Mutations in an antibody Fv directed at immunity protein Imm1

The binder covers a surface of Streptomyces ipomoeae Imm1 made mostly of strands and their adjoining loops, where many acidic side chains lie alongside arginines and an aromatic patch. All structures and outcomes here are computed, and none has been confirmed by experiment.

Target sequence: MLARYFDPEADEPRERTVTDAAEVATLLVELTGMGAGSGRGAPALELEADNGSALSIGPTPHGDVLLWTDPLEDTFHSIGDRSREGTVVFDYFGSYTEVPMESVVPRELALGAARAFLTTGSPVTEELTFEPD

Starting design: VH: EVQLQESGPSLVKPSQTLSLTCSVTGDSVTSHSRSWIRKFPGNKLEYMGYIIEDGNPYYHPSLKSRISITRDTSKNQYYLQLNSVTTEDTATYYCASLPSGVWGAGTTVTVSS VL: DIVLTQSPATLSVTPGDSVSLSCRASQSVKNFLHWYQQKSHESPRLLIKYTDQLHSGIPSRFSGSGSGTDFTLSINSVETEDFGMYFCQQDRRRLYTFGGGTKLEIK

A model of the two together, with the target as the first chain:
């Protein structure tokens, strides 16, 4: 599956094929280390399925934010703990992206969604809630 | 510092295979996604396809049955092969790395009997 | 396919004028929209990437704006070297496409 992210140091997009959630986990660790100086947070990772759907994972110090576009172009966001207040920030291909803290989920749930997406083209799992934008 | 340069025939007969080479200098061919784009008479640009850092190619669906993009890392080159050409394939062909903005100079290919 | 429709097809201006070039996508491309300039007998040159990011070495009189389906390239105080073709390009979907172009010419 095609994975894309913005490299803020090179000022360029990067693309590679990923085949499993372990490769996604390695990339997320690398991306988390890249955003320290930009003021936009860590760069998002975006997976693109053959059916035209996409899963974006925005790493933050508090966990990951998941954004999903399905094959019909409907958009969804992850929901973690709704009682959490404030916002988190990540870098979506050079765009400062600020979202509610309630959208943040633990890394292990983000990786579960990535695994489902790699296998089926859908990030939907029993452990993770997506809501329409 | 990074340069891309196209090479290949300027004239190809209908039904033949068009083969172009892009030579990369100042960078490894595997460091970025590498593209083939063509410009038709009348200033229309077409994104033909590209090969990503790991060597997997992606093609425009209208060309998928007759296009191949490959590379040779030891020569630091990547290639376009377009089968069964017609006069409608007459264009200026560019190798490029997009959106990073590095383009070759372009090579004009005429398909004619 | 995502179709990119550029307007106007031709824009005739005097140096010193400020202009805006439009690119409209048939479906959302998020921020995955880029602008290129091509002068006669030259290769295309990247001006703007990801909607509004000015490419290194491009004069600050160029700027980009928009989102989703509607995008604008602006040139503040056109200079004589700015005449030529301008193309938008999207890479949100693997059917990457170019717009039909806008010709910026001297009045």
């Amino acid at each position: 599956m095609l994975a894309r992210y913005f490299d803020p140091e090179a000022d360029e997009p990067r693309e590679r094929t990923v085949t499993d959630a372990a490769e996604v986990a390695t990339l997320l660790v690398e991306l988390t280390g890249m955003g320290a100086g930009s003021g936009r947070g860590a760069p998002a990772l975006e997976l693109e399925a053959d059916n035209g759907s996409a899963l974006s994972i925005g790493p933050t110090p508090h966990g990951d934010v998941l954004l999903w576009t399905d094959p019909l172009e409907d958009t969804f966001h992850s929901i973690g703990d709704r009682s959490r207040e404030g916002t988190v920030v990540f870098d979506y291909f050079g765009s400062y992206t600020e979202v509610p803290m309630e959208s943040v989920v633990p890394r292990e749930l983000a990786l579960g969604a990535a695994r489902a997406f790699l296998t089926t083209g859908s990030p939907v799992t029993e452990e993770l809630t997506f809501e329409p934008d | 510092e990074v340069q891309l340069q196209e090479s290949g025939p300027s004239l190809v007969k209908p039904s033949q295979t068009l083969s172009l080479t892009c030579s990369v200098t100042g960078d490894s061919v595997t460091s970025h996604s590498r593209s083939w784009i063509r410009k038709f008479p009348g200033n229309k640009l077409e994104y033909m396809g590209y090969i990503i850092e790991d060597g997997n190619p992606y093609y425009h669906p209208s060309l998928k049955s007759r296009i191949s993009i490959t590379r040779d890392t030891s020569k630091n080159q990547y290639y376009l092969q377009l089968n069964s050409v017609t006069t409608e394939d007459t264009a200026t062909y560019y190798c490029a790395s997009l959106p990073s903005g590095v383009w070759g100079a372009g090579t004009t290919v005429t398909v004619s009997s | 396919d995502i179709v990119l429709t550029q307007s106007p097809a031709t824009l005739s201006v005097t140096p010193g004028d400020s202009v805006s070039l439009s690119c409209r996508a048939s479906q959302s491309v998020k921020n995955f929209l880029h602008w290129y300039q091509q002068k006669s007998h030259e290769s295309p040159r990247l001006l703007i990437k990801y909607t509004d990011q000015l490419h290194s070495g491009i004069p600050s009189r160029f700027s980009g704006s928009g989102s989703g389906t509607d995008f604008t390239l602006s040139i503040n105080s056109v200079e004589t070297e700015d005449f030529g073709m301008y193309f938008c390009q999207q890479d949100r979907r693997r059917l990457y496409t170019f717009g039909g172009g806008t010709k910026l010419e001297i009045k």

Numbering is sequential along each chain rather than by an antibody scheme. Binder residues are marked heavy or light, and unmarked residues belong to the target. Each design is built on and compared with the template, the best design so far.

1. The mutations are P to G at heavy position 99 (CDR-H3) and Q to R at light position 53 (CDR-L2). The proline rests on P13, and the glutamine hydrogen-bonds to the F93 backbone. In terms of predicted binding, the pair is an improvement and becomes the template. Heavy G99 only grazes E12 and P13, while light R53 lies against F6 and G94 and forms a salt bridge with D11, despite the like charge of nearby R40. That bridge may help, but the mutations are not tested separately.

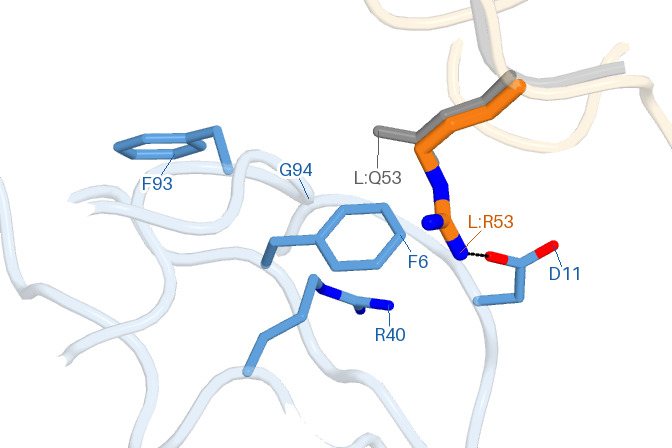
Light Q to R at position 53 beside F6, D11, R40, F93 and G94, with the old side chain gray, the new one orange and target residues blue. Throughout, dashed lines are the polar contacts of just the one model drawn; some don't hold up in repeat predictions, and the text doesn't count them.

2. Heavy Y58 (CDR-H2), which packs against L2, becomes F. Swapped into the template, the change does not alter predicted binding and is not kept. Phenylalanine makes the same contact, suggesting that the hydroxyl adds little.

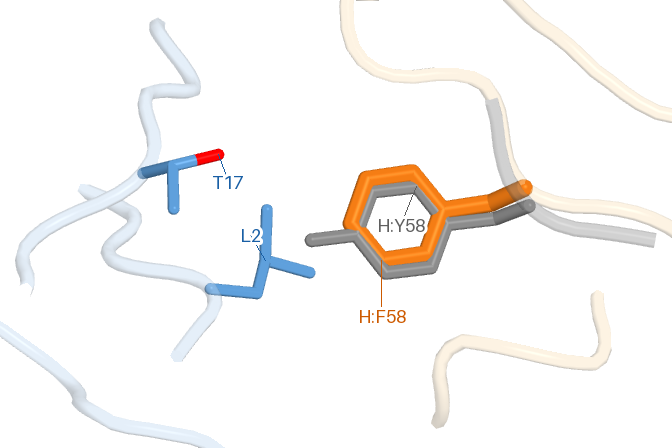
Heavy Y to F at position 58, with L2 and T17.

3. Light D91 (CDR-L3), which holds R4 by a salt bridge and a backbone hydrogen bond, becomes E. Predicted binding stays put, as does the template. Glutamate retains both interactions and adds packing against R4, so either acid appears to serve.

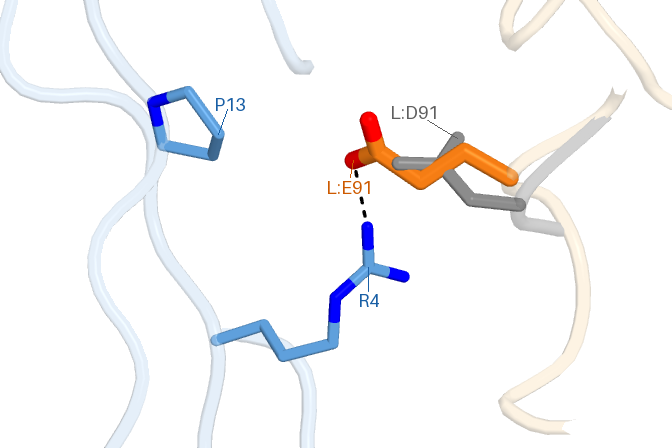
Light D to E at position 91, with R4 and P13.

4. This design combines N to S at heavy position 56, N to Y at light 31 and F to W at light 32. Heavy N56 hydrogen-bonds to T17, light N31 bonds to the backbone of Y92 and F93, and light F32 packs against R4, Y92 and F93. The set is a predicted setback and is dropped. The tryptophan hydrogen-bonds to Y92, but the serine scarcely reaches T17 and the tyrosine finds no steady contact. Losing the asparagines' hydrogen bonds is a plausible cause, though the larger tryptophan may contribute.

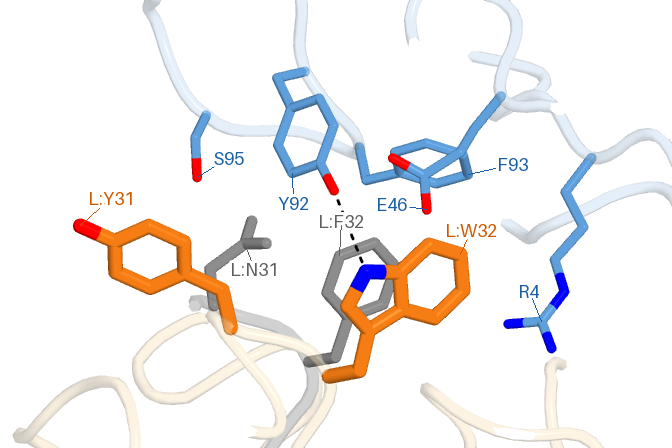
Light F to W at position 32 and N to Y at position 31, with R4, E46, Y92, F93 and S95.

5. Light F32 (CDR-L1), set against R4, Y92 and F93, becomes H. Following this mutation, the complex is predicted to be far more stable, and the design becomes the template. Histidine gives up the R4 contact but stays against both aromatics and hydrogen-bonds to Y92. Tryptophan also made that bond in design 4, so the advantage may lie in combining polarity with a compact ring.

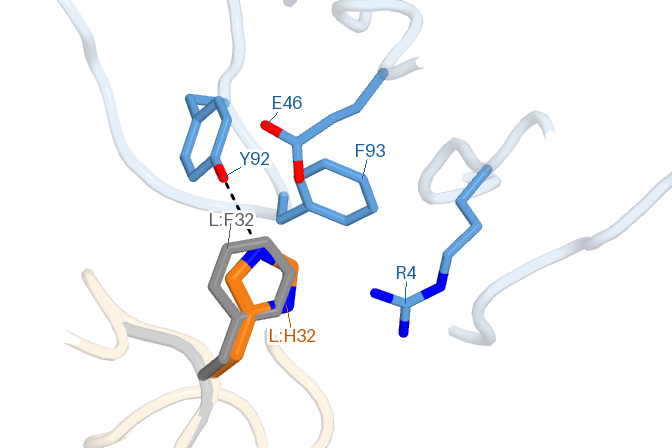
Light F to H at position 32, with R4, E46, Y92 and F93.

6. The mutations are Y to F at heavy position 58, G to F at heavy 99 and D to R at light 91. The old residues respectively pack against L2, brush E12 and P13, and pair with R4. Here the combination lowers predicted binding and is discarded. Heavy F58 keeps its contact and heavy F99 packs against P13 and E15, but light R91 hardly meets R4. Replacing a salt bridge with like charges is a likely cost, although bulk at heavy 99 cannot be excluded.

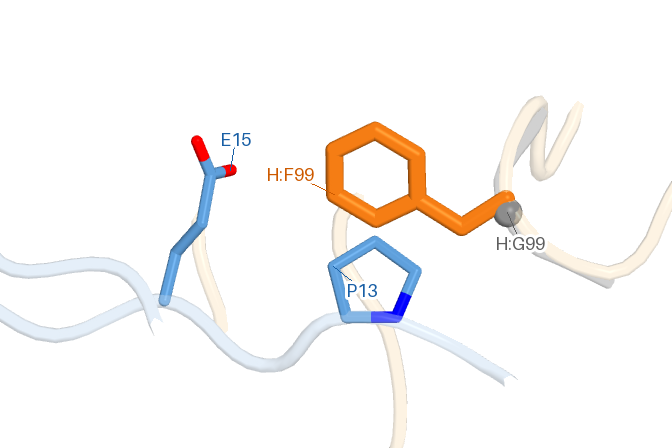
Heavy G to F at position 99, with P13 and E15.

7. Light K49, a framework residue that forms a salt bridge with D11 and hydrogen-bonds to its backbone, becomes D. For predicted binding, this is a step backward, and the lysine stays. Aspartate makes no lasting target contact, presumably because it is shorter and shares the charge of D11.

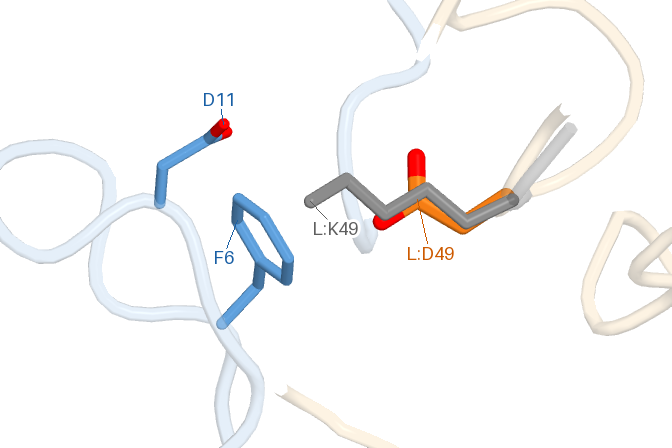
Light K to D at position 49, with F6 and D11.

8. Heavy S100 (CDR-H3), in marginal contact with E12, becomes H. The change leaves predicted binding unaltered and is not adopted. Histidine likewise only skims E12, so its larger side chain seems to find nothing useful.

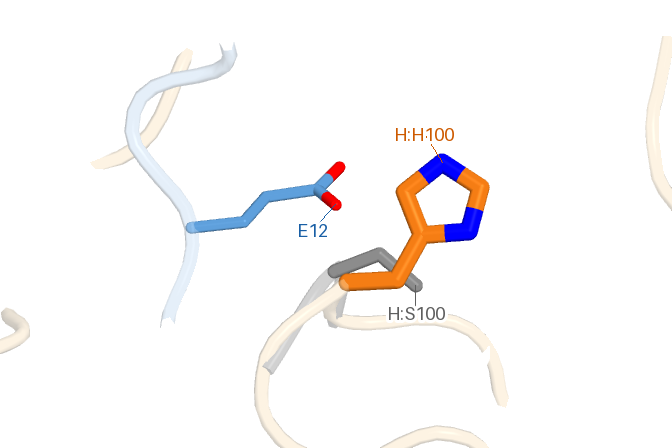
Heavy S to H at position 100, with E12.

9. This design carries H to R at heavy position 32, Y to F at heavy 50 and K to F at light 30. Heavy H32 hydrogen-bonds to E12, heavy Y50 bonds to and packs against E15, and light K30 pairs with E46 and touches Y92. Predicted binding goes up, and all three enter the template. Heavy R32 forms a salt bridge with E12, though close to R14, and light F30 packs against T75 and Y92. Heavy F50 loses the hydrogen bond and only brushes L2 and E15. The new bridge and packing may outweigh the lost polar contacts, but no single mutation can be credited.

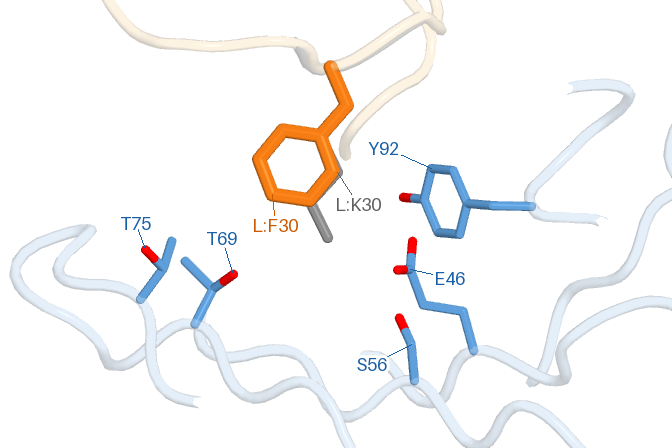
Light K to F at position 30, with E46, S56, T69, T75 and Y92.

10. The mutations are F to Y at heavy position 50, N to I at light 31 and Y to F at light 50. Heavy F50 grazes L2 and E15, light N31 bonds to the backbone of Y92 and F93, and light Y50 packs against F6, P13 and F93. The result is a predicted setback, and the template stands. Heavy Y50 does not regain its bond to E15, and light F50 packs as before. Light I31 touches Y92 and F93 but its side chain cannot hydrogen-bond, which, as in design 4, hints that the asparagine matters.

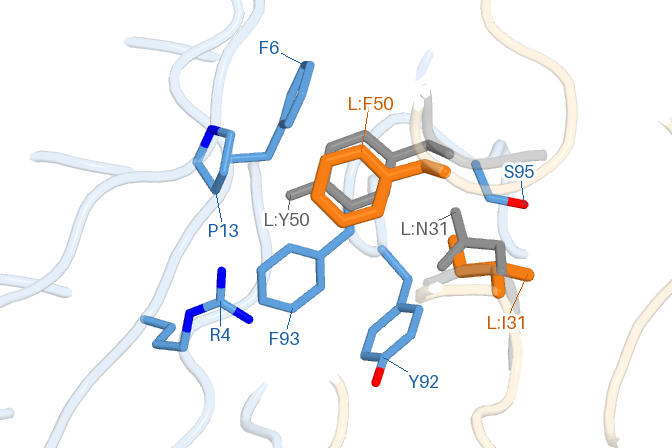
Light Y to F at position 50 and N to I at position 31, with R4, F6, P13, Y92, F93 and S95.

11. Heavy S100, still at the fringe of E12, becomes G. The modelled complex is about equally stable, so serine remains. Glycine has no steady target contact, and together with design 8 this suggests that the position contributes little.

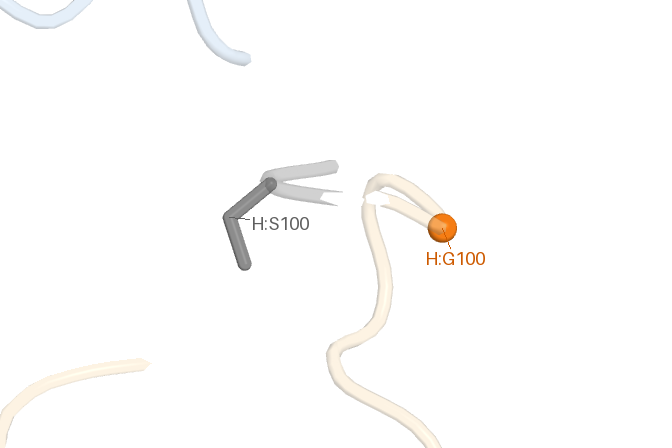
Heavy S to G at position 100, with the old binder laid onto the new pose and no target residue near enough to draw.

12. Light H32, which hydrogen-bonds to Y92 and packs against Y92 and F93, reverts to F. Here the mutation lowers predicted binding and is not retained. The ring still packs against both aromatics, but the hydrogen bond is gone, light N31 loses its hold on Y92 and light F30 leaves T75. Histidine may therefore also help seat its neighbours in the loop.

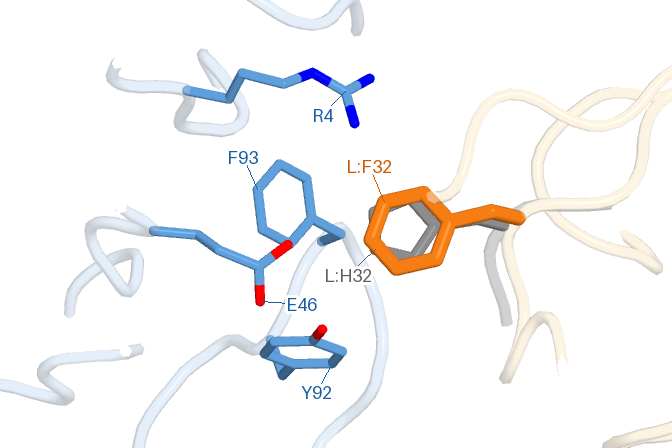
Light H to F at position 32, with R4, E46, Y92 and F93.

13. Heavy Y58, against L2, is changed to F in the current template. In predicted binding this is neither a gain nor a loss, and tyrosine stays. The L2 contact persists, again implying that the ring suffices.

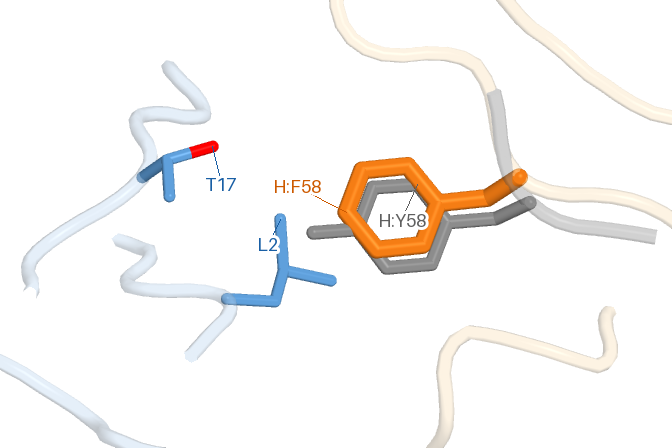
Heavy Y to F at position 58, with L2 and T17.

14. The mutations are S to A at heavy position 31, R to Y at light 53 and R to G at light 93. Heavy S31 grazes R14, and light R53 touches F6 and pairs with D11. Light R93 pairs with E73, packs against E48 and hydrogen-bonds to the G52 backbone. Together the changes impair predicted binding and are dropped. The alanine still grazes R14, the tyrosine packs against F6 and D11, and the glycine hardly reaches E48. Light K49 also loses its bridge to D11. Weaker charge pairing is the likely cause, though it cannot be assigned to one mutation.

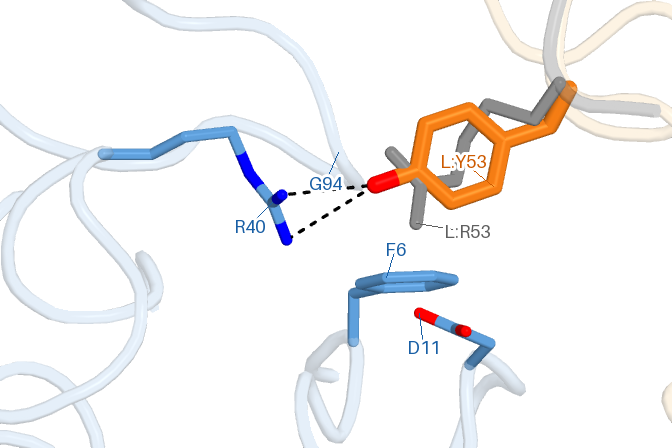
Light R to Y at position 53, with F6, D11, R40 and G94.

Design 9 is the best overall and is predicted to bind far better than the start, with a confidently modelled interface. It carries heavy R32, F50 and G99 and light F30, H32 and R53.

Final design: VH: EVQLQESGPSLVKPSQTLSLTCSVTGDSVTSRSRSWIRKFPGNKLEYMGFIIEDGNPYYHPSLKSRISITRDTSKNQYYLQLNSVTTEDTATYYCASLGSGVWGAGTTVTVSS VL: DIVLTQSPATLSVTPGDSVSLSCRASQSVFNHLHWYQQKSHESPRLLIKYTDRLHSGIPSRFSGSGSGTDFTLSINSVETEDFGMYFCQQDRRRLYTFGGGTKLEIK

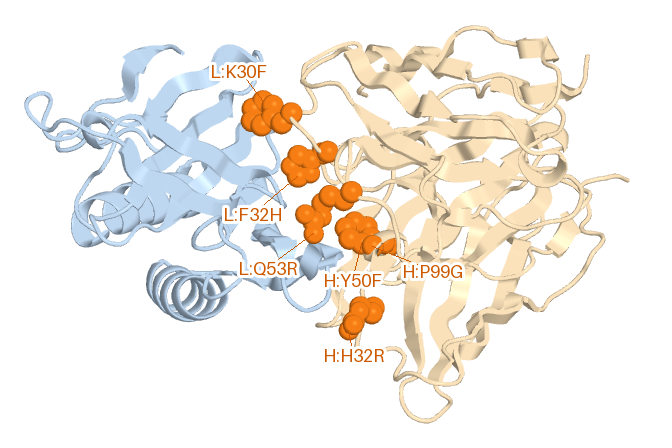
The whole final complex, with the target pale blue, the binder pale orange and side chains that differ from the start as orange spheres.

For this target, the predictions favor a compact polar ring against Y92 and F93, with histidine at light 32 the best-supported gain, and a positive charge at light 49 facing D11. Evidence from combined mutations also favors asparagine at light 31, arginines at light 53 and 93 for D11 and E73, and an acid at light 91 for R4, where D and E perform alike. Heavy R32 on E12 and light F30 on T75 and Y92 are supported only as part of a group.

The modelled interface also uses light R92 and R94 against E46, E48 and D50, heavy E53 against R14, heavy D54 and N56 against T17, and an aromatic at light 50 against F6, P13 and F93. Heavy 58 accepts either Y or F, and heavy 100 tolerates S, H or G. The predictions argue against phenylalanine at light 32 and an acid at light 49. More tentatively, they disfavor a positive charge at light 91, bulky replacements for light N31, and removing the arginines that face the target's acids.